Q: The target is an SH3 domain-containing protein from Nonomuraea: MHVRQSAVTGLLACAALGGLLTAPPAGALQMHDFTVDGVAIRSEPRAGAAPNGLGNPGDGFEPNRSAEHELYRCDERFDSTLWYHGRNATTGVVGWVPACHLIDPD

The starting binder is a nanobody, numbered sequentially along its chain: EVQLVESGGGVVQPGGSLRLSCAASGFIDSIRAMYWYRQAAGIERELIASITRGGGTYYVDSVKGRFTISRDNSENTMYLQMNSLRAEDTGLYYCTAFVAERLSEGYYRFSTYWGQGTLVTVSS

Predicted complex (target, then binder):
Amino acid sequence: MHVRQSAVTGLLACAALGGLLTAPPAGALQMHDFTVDGVAIRSEPRAGAAPNGLGNPGDGFEPNRSAEHELYRCDERFDSTLWYHGRNATTGVVGWVPACHLIDPD
Amino acid sequence: EVQLVESGGGVVQPGGSLRLSCAASGFIDSIRAMYWYRQAAGIERELIASITRGGGTYYVDSVKGRFTISRDNSENTMYLQMNSLRAEDTGLYYCTAFVAERLSEGYYRFSTYWGQGTLVTVSS
Repeated sequence: MHVRQSAVTGLLACAALGGLLTAPPAGALQMHDFTVDGVAIRSEPRAGAAPNGLGNPGDGFEPNRSAEHELYRCDERFDSTLWYHGRNATTGVVGWVPACHLIDPD
Repeated sequence: EVQLVESGGGVVQPGGSLRLSCAASGFIDSIRAMYWYRQAAGIERELIASITRGGGTYYVDSVKGRFTISRDNSENTMYLQMNSLRAEDTGLYYCTAFVAERLSEGYYRFSTYWGQGTLVTVSS
């Protein structure tokens, strides 16, 4: 979550503004985490590529680039031609992950 | 389909600021996130910042604290505020959109669209 929000009440006469400058929406959530357990972080952006390691929800994924590559079907709801290259923020494993395993559609 | 048009590039001295804009049109309801990439001469395009439909943001380390991505949903426009610019920030800046296109009831395809790029030059 990169959205920061602070409802800071200063001691100015206006501090009781009811100016909850709304907390940054918590719904502005990072889409850089694994959506299911056991996501392969692959050496190349294709289904047949050897995994360098795995990612699980809570690990985090730090993308450094993306590109259109082989169509990958994540499940009965989503497929993707978009792949992200990046790093598992917990384990340090680097590789490619299809976008449909990283992004929770709003 | 989605169309993206960048603007706001230009020449600026080191330490200066620029604000880039990316206007989206077409099937914009399918956009789930937008990104800024940059490409320096002789280098592959690199992701530098992203913002989701819900407002979540991400930055690579090299721009954290200097660049701010934002979005005005009423104008379908994303911005990149670039402060404390350095010579190494010189490059062609691309706006991209992550799109989740509904192919049928309950089934979506994730893909991306790209703008044409806007040139940023940081030079003394």

A: Every structure here is a computed model, and every binding outcome is a prediction drawn from it.

Q: How does the first round go, with R32N/G55Y in CDR1 and CDR2?

A: The pair is predicted to bind worse than the start, our baseline. Binder R32 only grazes target P105 and D106, and G55 has no steady partner. The variant cannot be placed reliably, so contacts don't explain the loss.

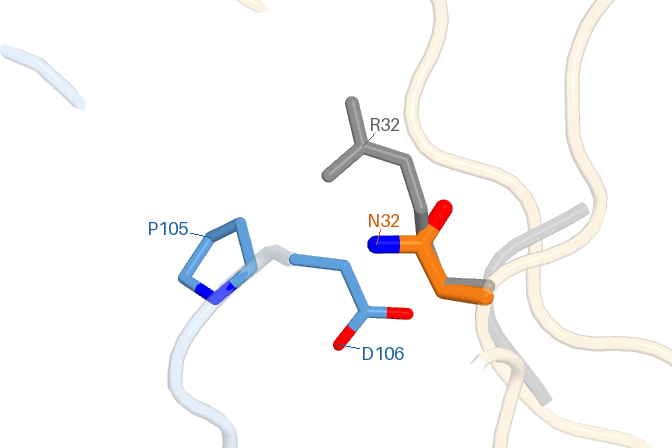
R32N is overlaid on the earlier pose, with the old side chain gray, the new one orange, and target P105 and D106 blue. Each close-up shows one of several predicted models, with close polar atoms joined by dashes; the text goes by what most predictions agree on, which may be fewer bonds.

Q: What about Y107R in CDR3?

A: It is expected to hurt. The tyrosine lies against target E76 through D79 and hydrogen-bonds to D79. Arginine might seem suited to those acids, but target R77 could repel it. Without a dependable pose, that remains a guess.

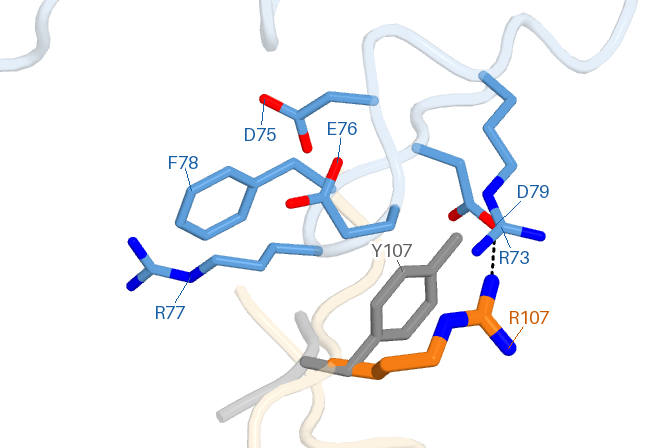
Y107R is shown with target R73 and D75 through D79.

Q: And R53Y/G54H in CDR2?

A: This underperforms in silico. Neither original residue holds a steady target contact, and the variant's placement is uncertain, so the cause is unclear.

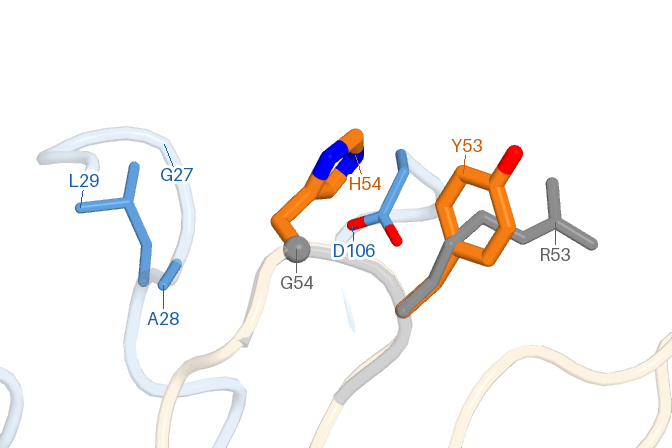
R53Y/G54H is overlaid on the earlier pose near target G27, A28, L29 and D106.

Q: What does R109T do in CDR3?

A: It is predicted to bind worse. Binder R109 rests against target L71 and forms a salt bridge with D79. No trustworthy pose emerges, but a short, neutral threonine cannot keep that bridge, which probably matters.

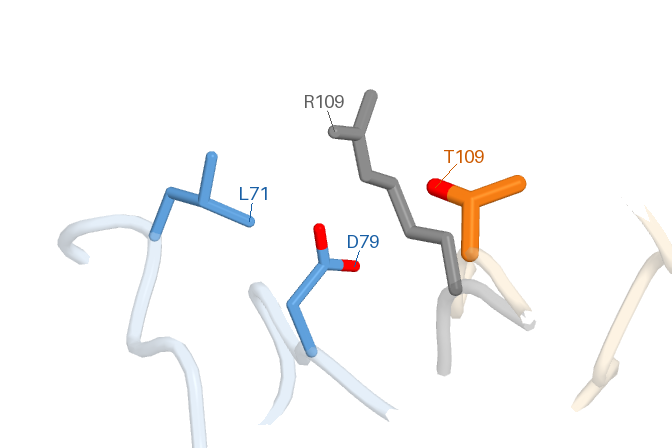
R109T is overlaid on the earlier pose beside target L71 and D79.

Q: How about G56R/F110Y, spanning CDR2 and CDR3?

A: The pair outperforms in silico and becomes the baseline. Binder G56 only brushes target A28 and L29, whereas arginine reaches Q30. Binder Y110 keeps the packing against target F78, S80, A99 and C100, and its backbone hydrogen bonds with D79 and T81 now extend to L82. The pose shifts, and position 110 leaves target I103 and P105. Neither edit can be credited alone.

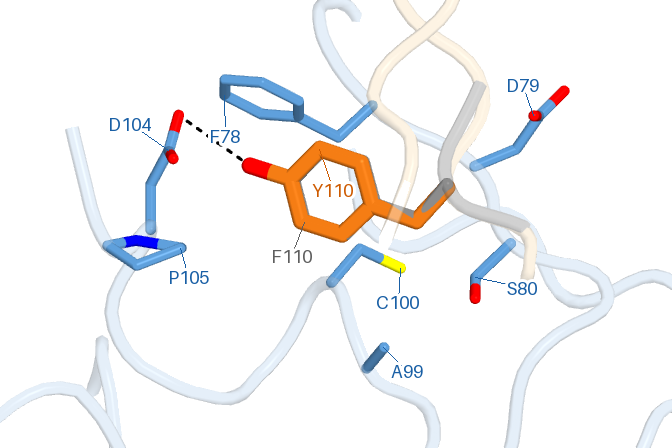
F110Y is shown among target F78, D79, S80, A99, C100, D104 and P105.

Q: What happens with T52W/R109K, in the same two loops?

A: It is expected to hurt badly. In the baseline, binder T52 touches target P105, and R109 pairs with target D79. Tryptophan may be too bulky, or lysine a poorer partner for the acid, but the variant has no reliable pose and the effects can't be separated.

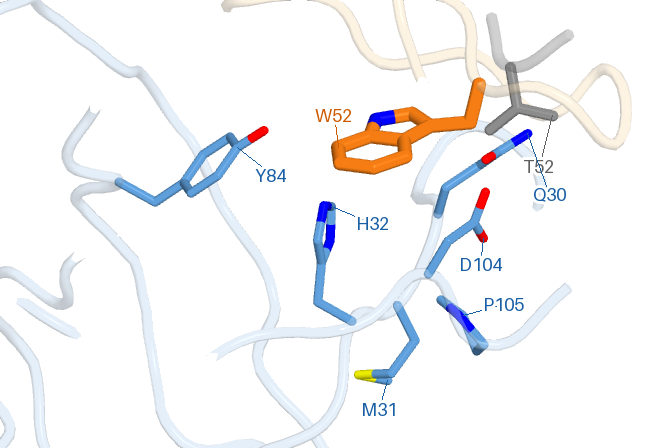
T52W is shown with target Q30, M31, H32, Y84, D104 and P105.

Q: And F98D, in CDR3?

A: It is predicted to bind far better and is carried forward. Aspartate keeps the phenylalanine's contact with target L82 and adds a hydrogen bond to Y84. The pose shifts, letting binder R32 meet target D104 and bond to the L102 backbone, while binder Y35 and Y37 lose hydrogen bonds to target Y84 and S66. The smaller, polar side chain may permit a better seating overall.

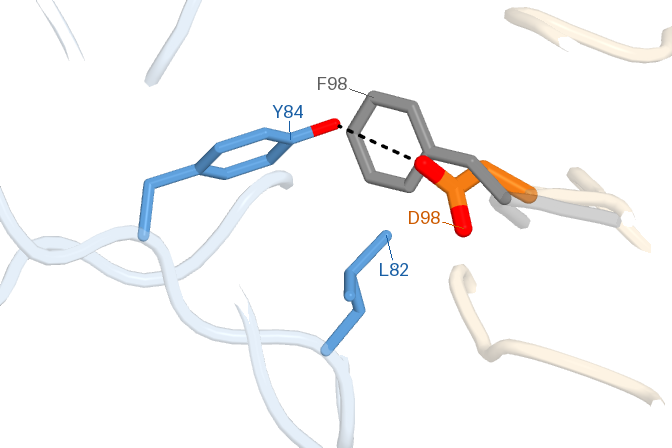
F98D is shown by target L82 and Y84, with the old binder overlaid on the new pose.

Q: How does R32H fare in CDR1?

A: It underperforms the new baseline in silico. Arginine now lies against target H32, D104 and P105 and bonds to the L102 backbone. In a shifted pose, histidine engages only D104, through packing and a hydrogen bond. It probably lacks the reach for the rest.

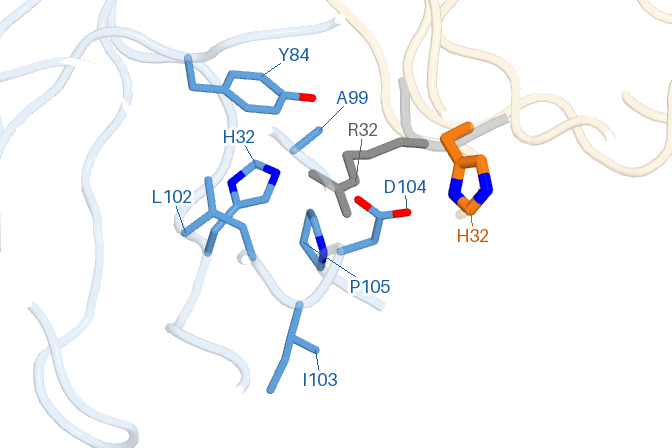
R32H is shown with target H32, Y84, A99 and L102 through P105.

Q: What about its neighbor, A33I?

A: That edit is expected to help, and it joins the baseline. Alanine has no steady contact, while the larger, hydrophobic isoleucine reaches target L29 and P105. Binder R32 also gains a salt bridge with target D104 and a hydrogen bond to the A99 backbone, so the added packing may steady the loop.

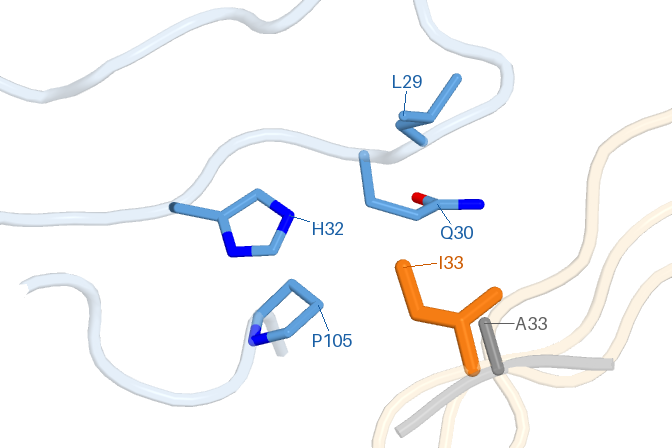
A33I is shown with target L29, Q30, H32 and P105.

Q: What does R109K do by itself?

A: It is predicted to bind worse. Lysine keeps the positive charge and touches target D79 and T81, but the salt bridge and L71 contact disappear as the pose moves. Charge alone seems insufficient, and arginine's longer reach and broad guanidinium group may be what fit.

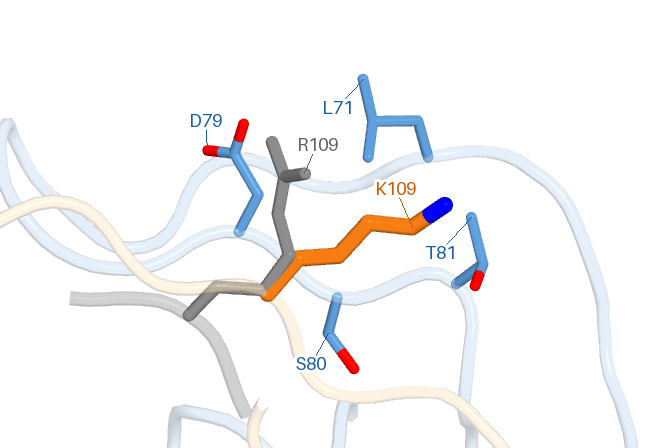
R109K is shown beside target L71, D79, S80 and T81.

Q: And R53Y alone?

A: It underperforms by a wide margin in silico. Arginine merely skims target D104, and tyrosine skims D106, which explains little. The damage may be indirect, since binder R32 loses its contact with target H32 and its hydrogen bonds to the A99 and L102 backbones.

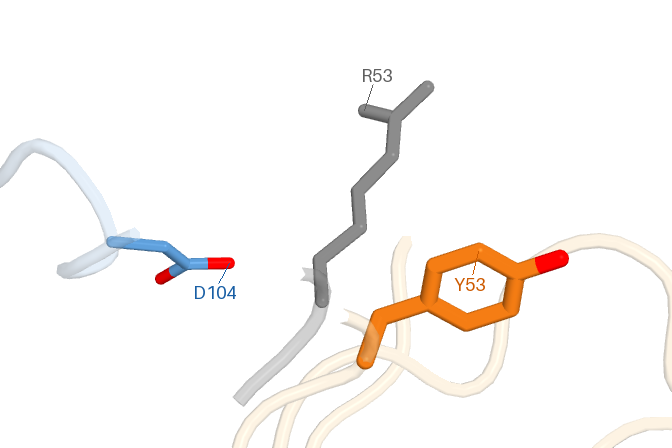
R53Y is shown near target D104.

Q: How does the round with D98F/S111F in CDR3 turn out?

A: This variant is predicted to bind far worse. Binder F98 touches target L82 and I103 but cannot hydrogen-bond to Y84, and in the shifted pose binder R32 again loses both bonds to the target backbone. Either residue at 111 hardly meets target E68, T81 and L82. The earlier F98D result makes position 98 the likelier cause, though S111F may contribute.

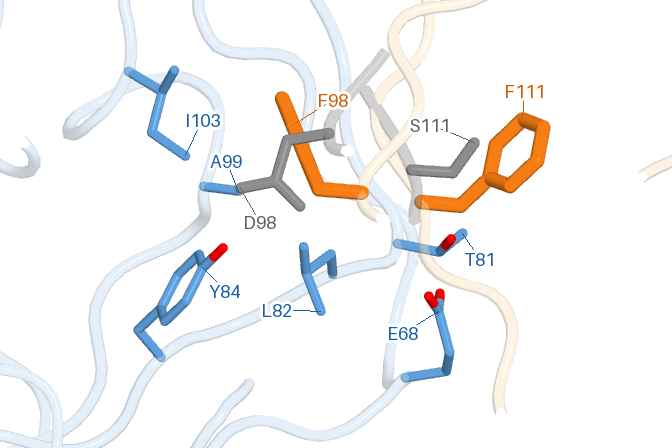
D98F/S111F is shown with target E68, T81, L82, Y84, A99 and I103.

Q: What about D98Y?

A: It is expected to hurt greatly. Tyrosine lies against target L82 and Y84 and swaps the Y84 hydrogen bond for one to D104. The pose moves, and binder R32 lets go of target H32, A99 and L102. Both aromatic residues fare poorly here, suggesting that a hydroxyl can't replace aspartate's small size or charge.

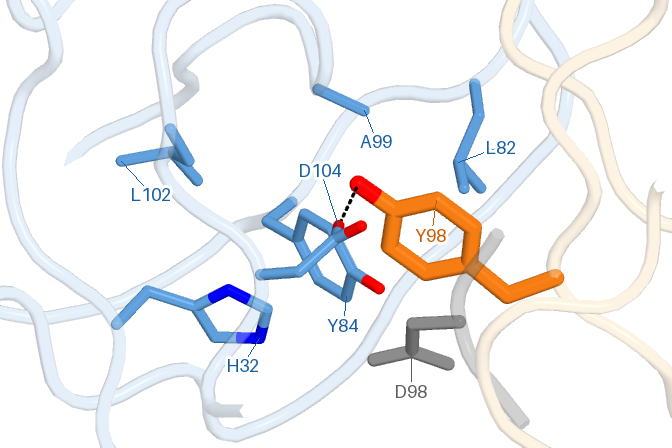
D98Y is shown among target H32, L82, Y84, A99, L102 and D104.

Q: And R32T, back in CDR1?

A: Predicted binding is far worse. Threonine only grazes target D104, giving up arginine's salt bridge, its bonds to the target backbone and its packing against H32, Y84 and P105. The pose shifts, and binder I33 loses target L29. A short, neutral side chain apparently cannot span this site.

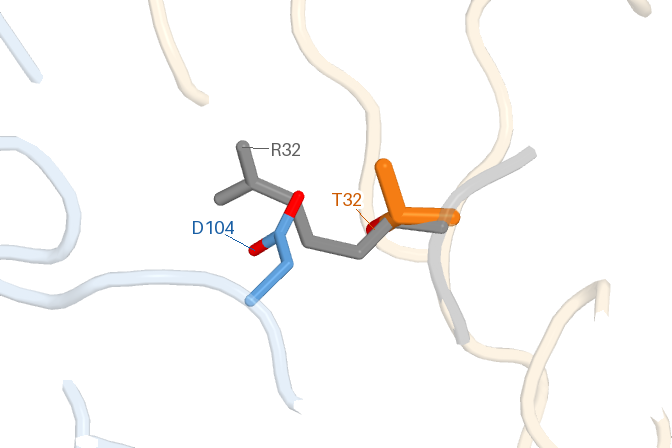
R32T is shown near target D104, with the old binder overlaid on the new pose.

Q: What comes of S111D in CDR3?

A: It underperforms in silico. Serine makes only glancing contact, while aspartate hydrogen-bonds to target T81 but sits close to the negatively charged E68. Repulsion may outweigh the new bond, and the shifted pose also costs binder R32 its bonds to target A99 and L102.

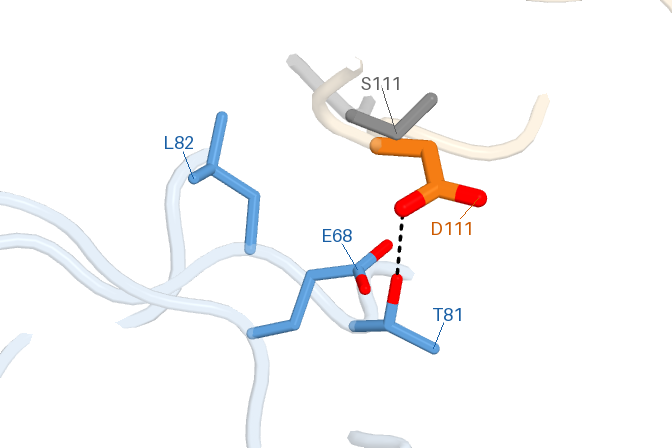
S111D is shown with target E68, T81 and L82.

Q: How about Y107N, in the same loop?

A: Predicted binding is about unchanged, so the baseline stays. Asparagine trades the tyrosine's packing along target R73, E76, R77 and D79, and its bond to D79, for a hydrogen bond to R73. The ring seems dispensable, although arginine fares worse here in the starting design.

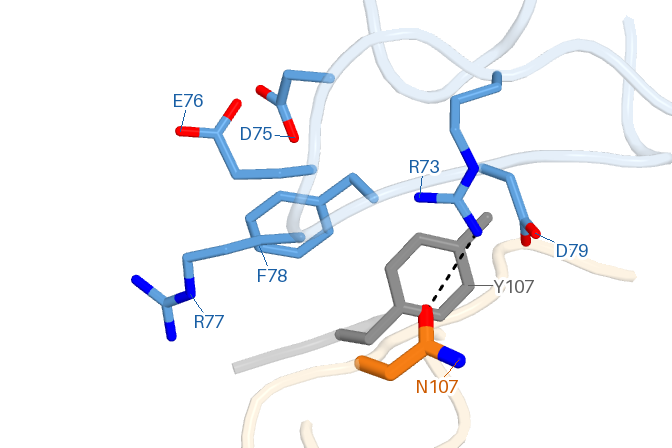
Y107N is shown with target R73 and D75 through D79.

Q: Which design comes out best overall?

A: The one carrying A33I/G56R/F98D/F110Y, which has a confidently modeled interface and is predicted to bind far better than the start: EVQLVESGGGVVQPGGSLRLSCAASGFIDSIRIMYWYRQAAGIERELIASITRGGRTYYVDSVKGRFTISRDNSENTMYLQMNSLRAEDTGLYYCTADVAERLSEGYYRYSTYWGQGTLVTVSS

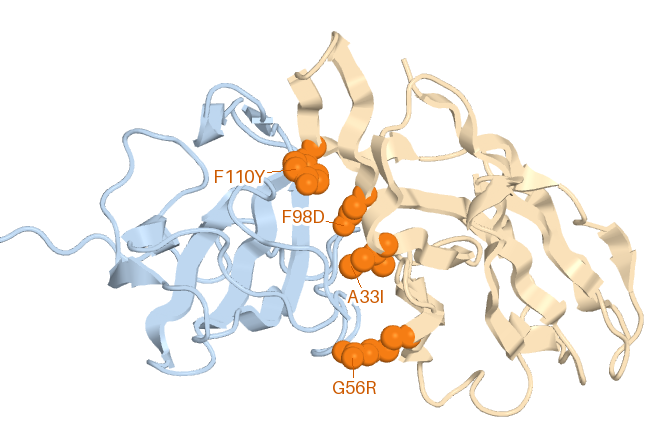
The final complex shows the target in pale blue, the binder in pale orange, and the side chains that differ from the start as orange spheres.

Q: What does this target want from a binder?

A: The predictions favor a CDR3 whose backbone, at Y108 and Y110, pairs with the target stretch from R77 to L82. Alongside it, they favor arginine at 109 for target D79 and a small, acidic aspartate at 98 for target Y84. In CDR1, they favor arginine at 32, reaching target D104 and the A99 and L102 backbones, and hydrophobic isoleucine at 33 against target L29 and P105. Binder R56 and Y110 are supported only as a pair, while 107 accepts tyrosine or asparagine.

They disfavor shorter replacements for the binder's arginines at 32 and 109, aromatic residues at 98, tyrosine at 53, arginine at 107, and a negative charge at 111 beside target E68.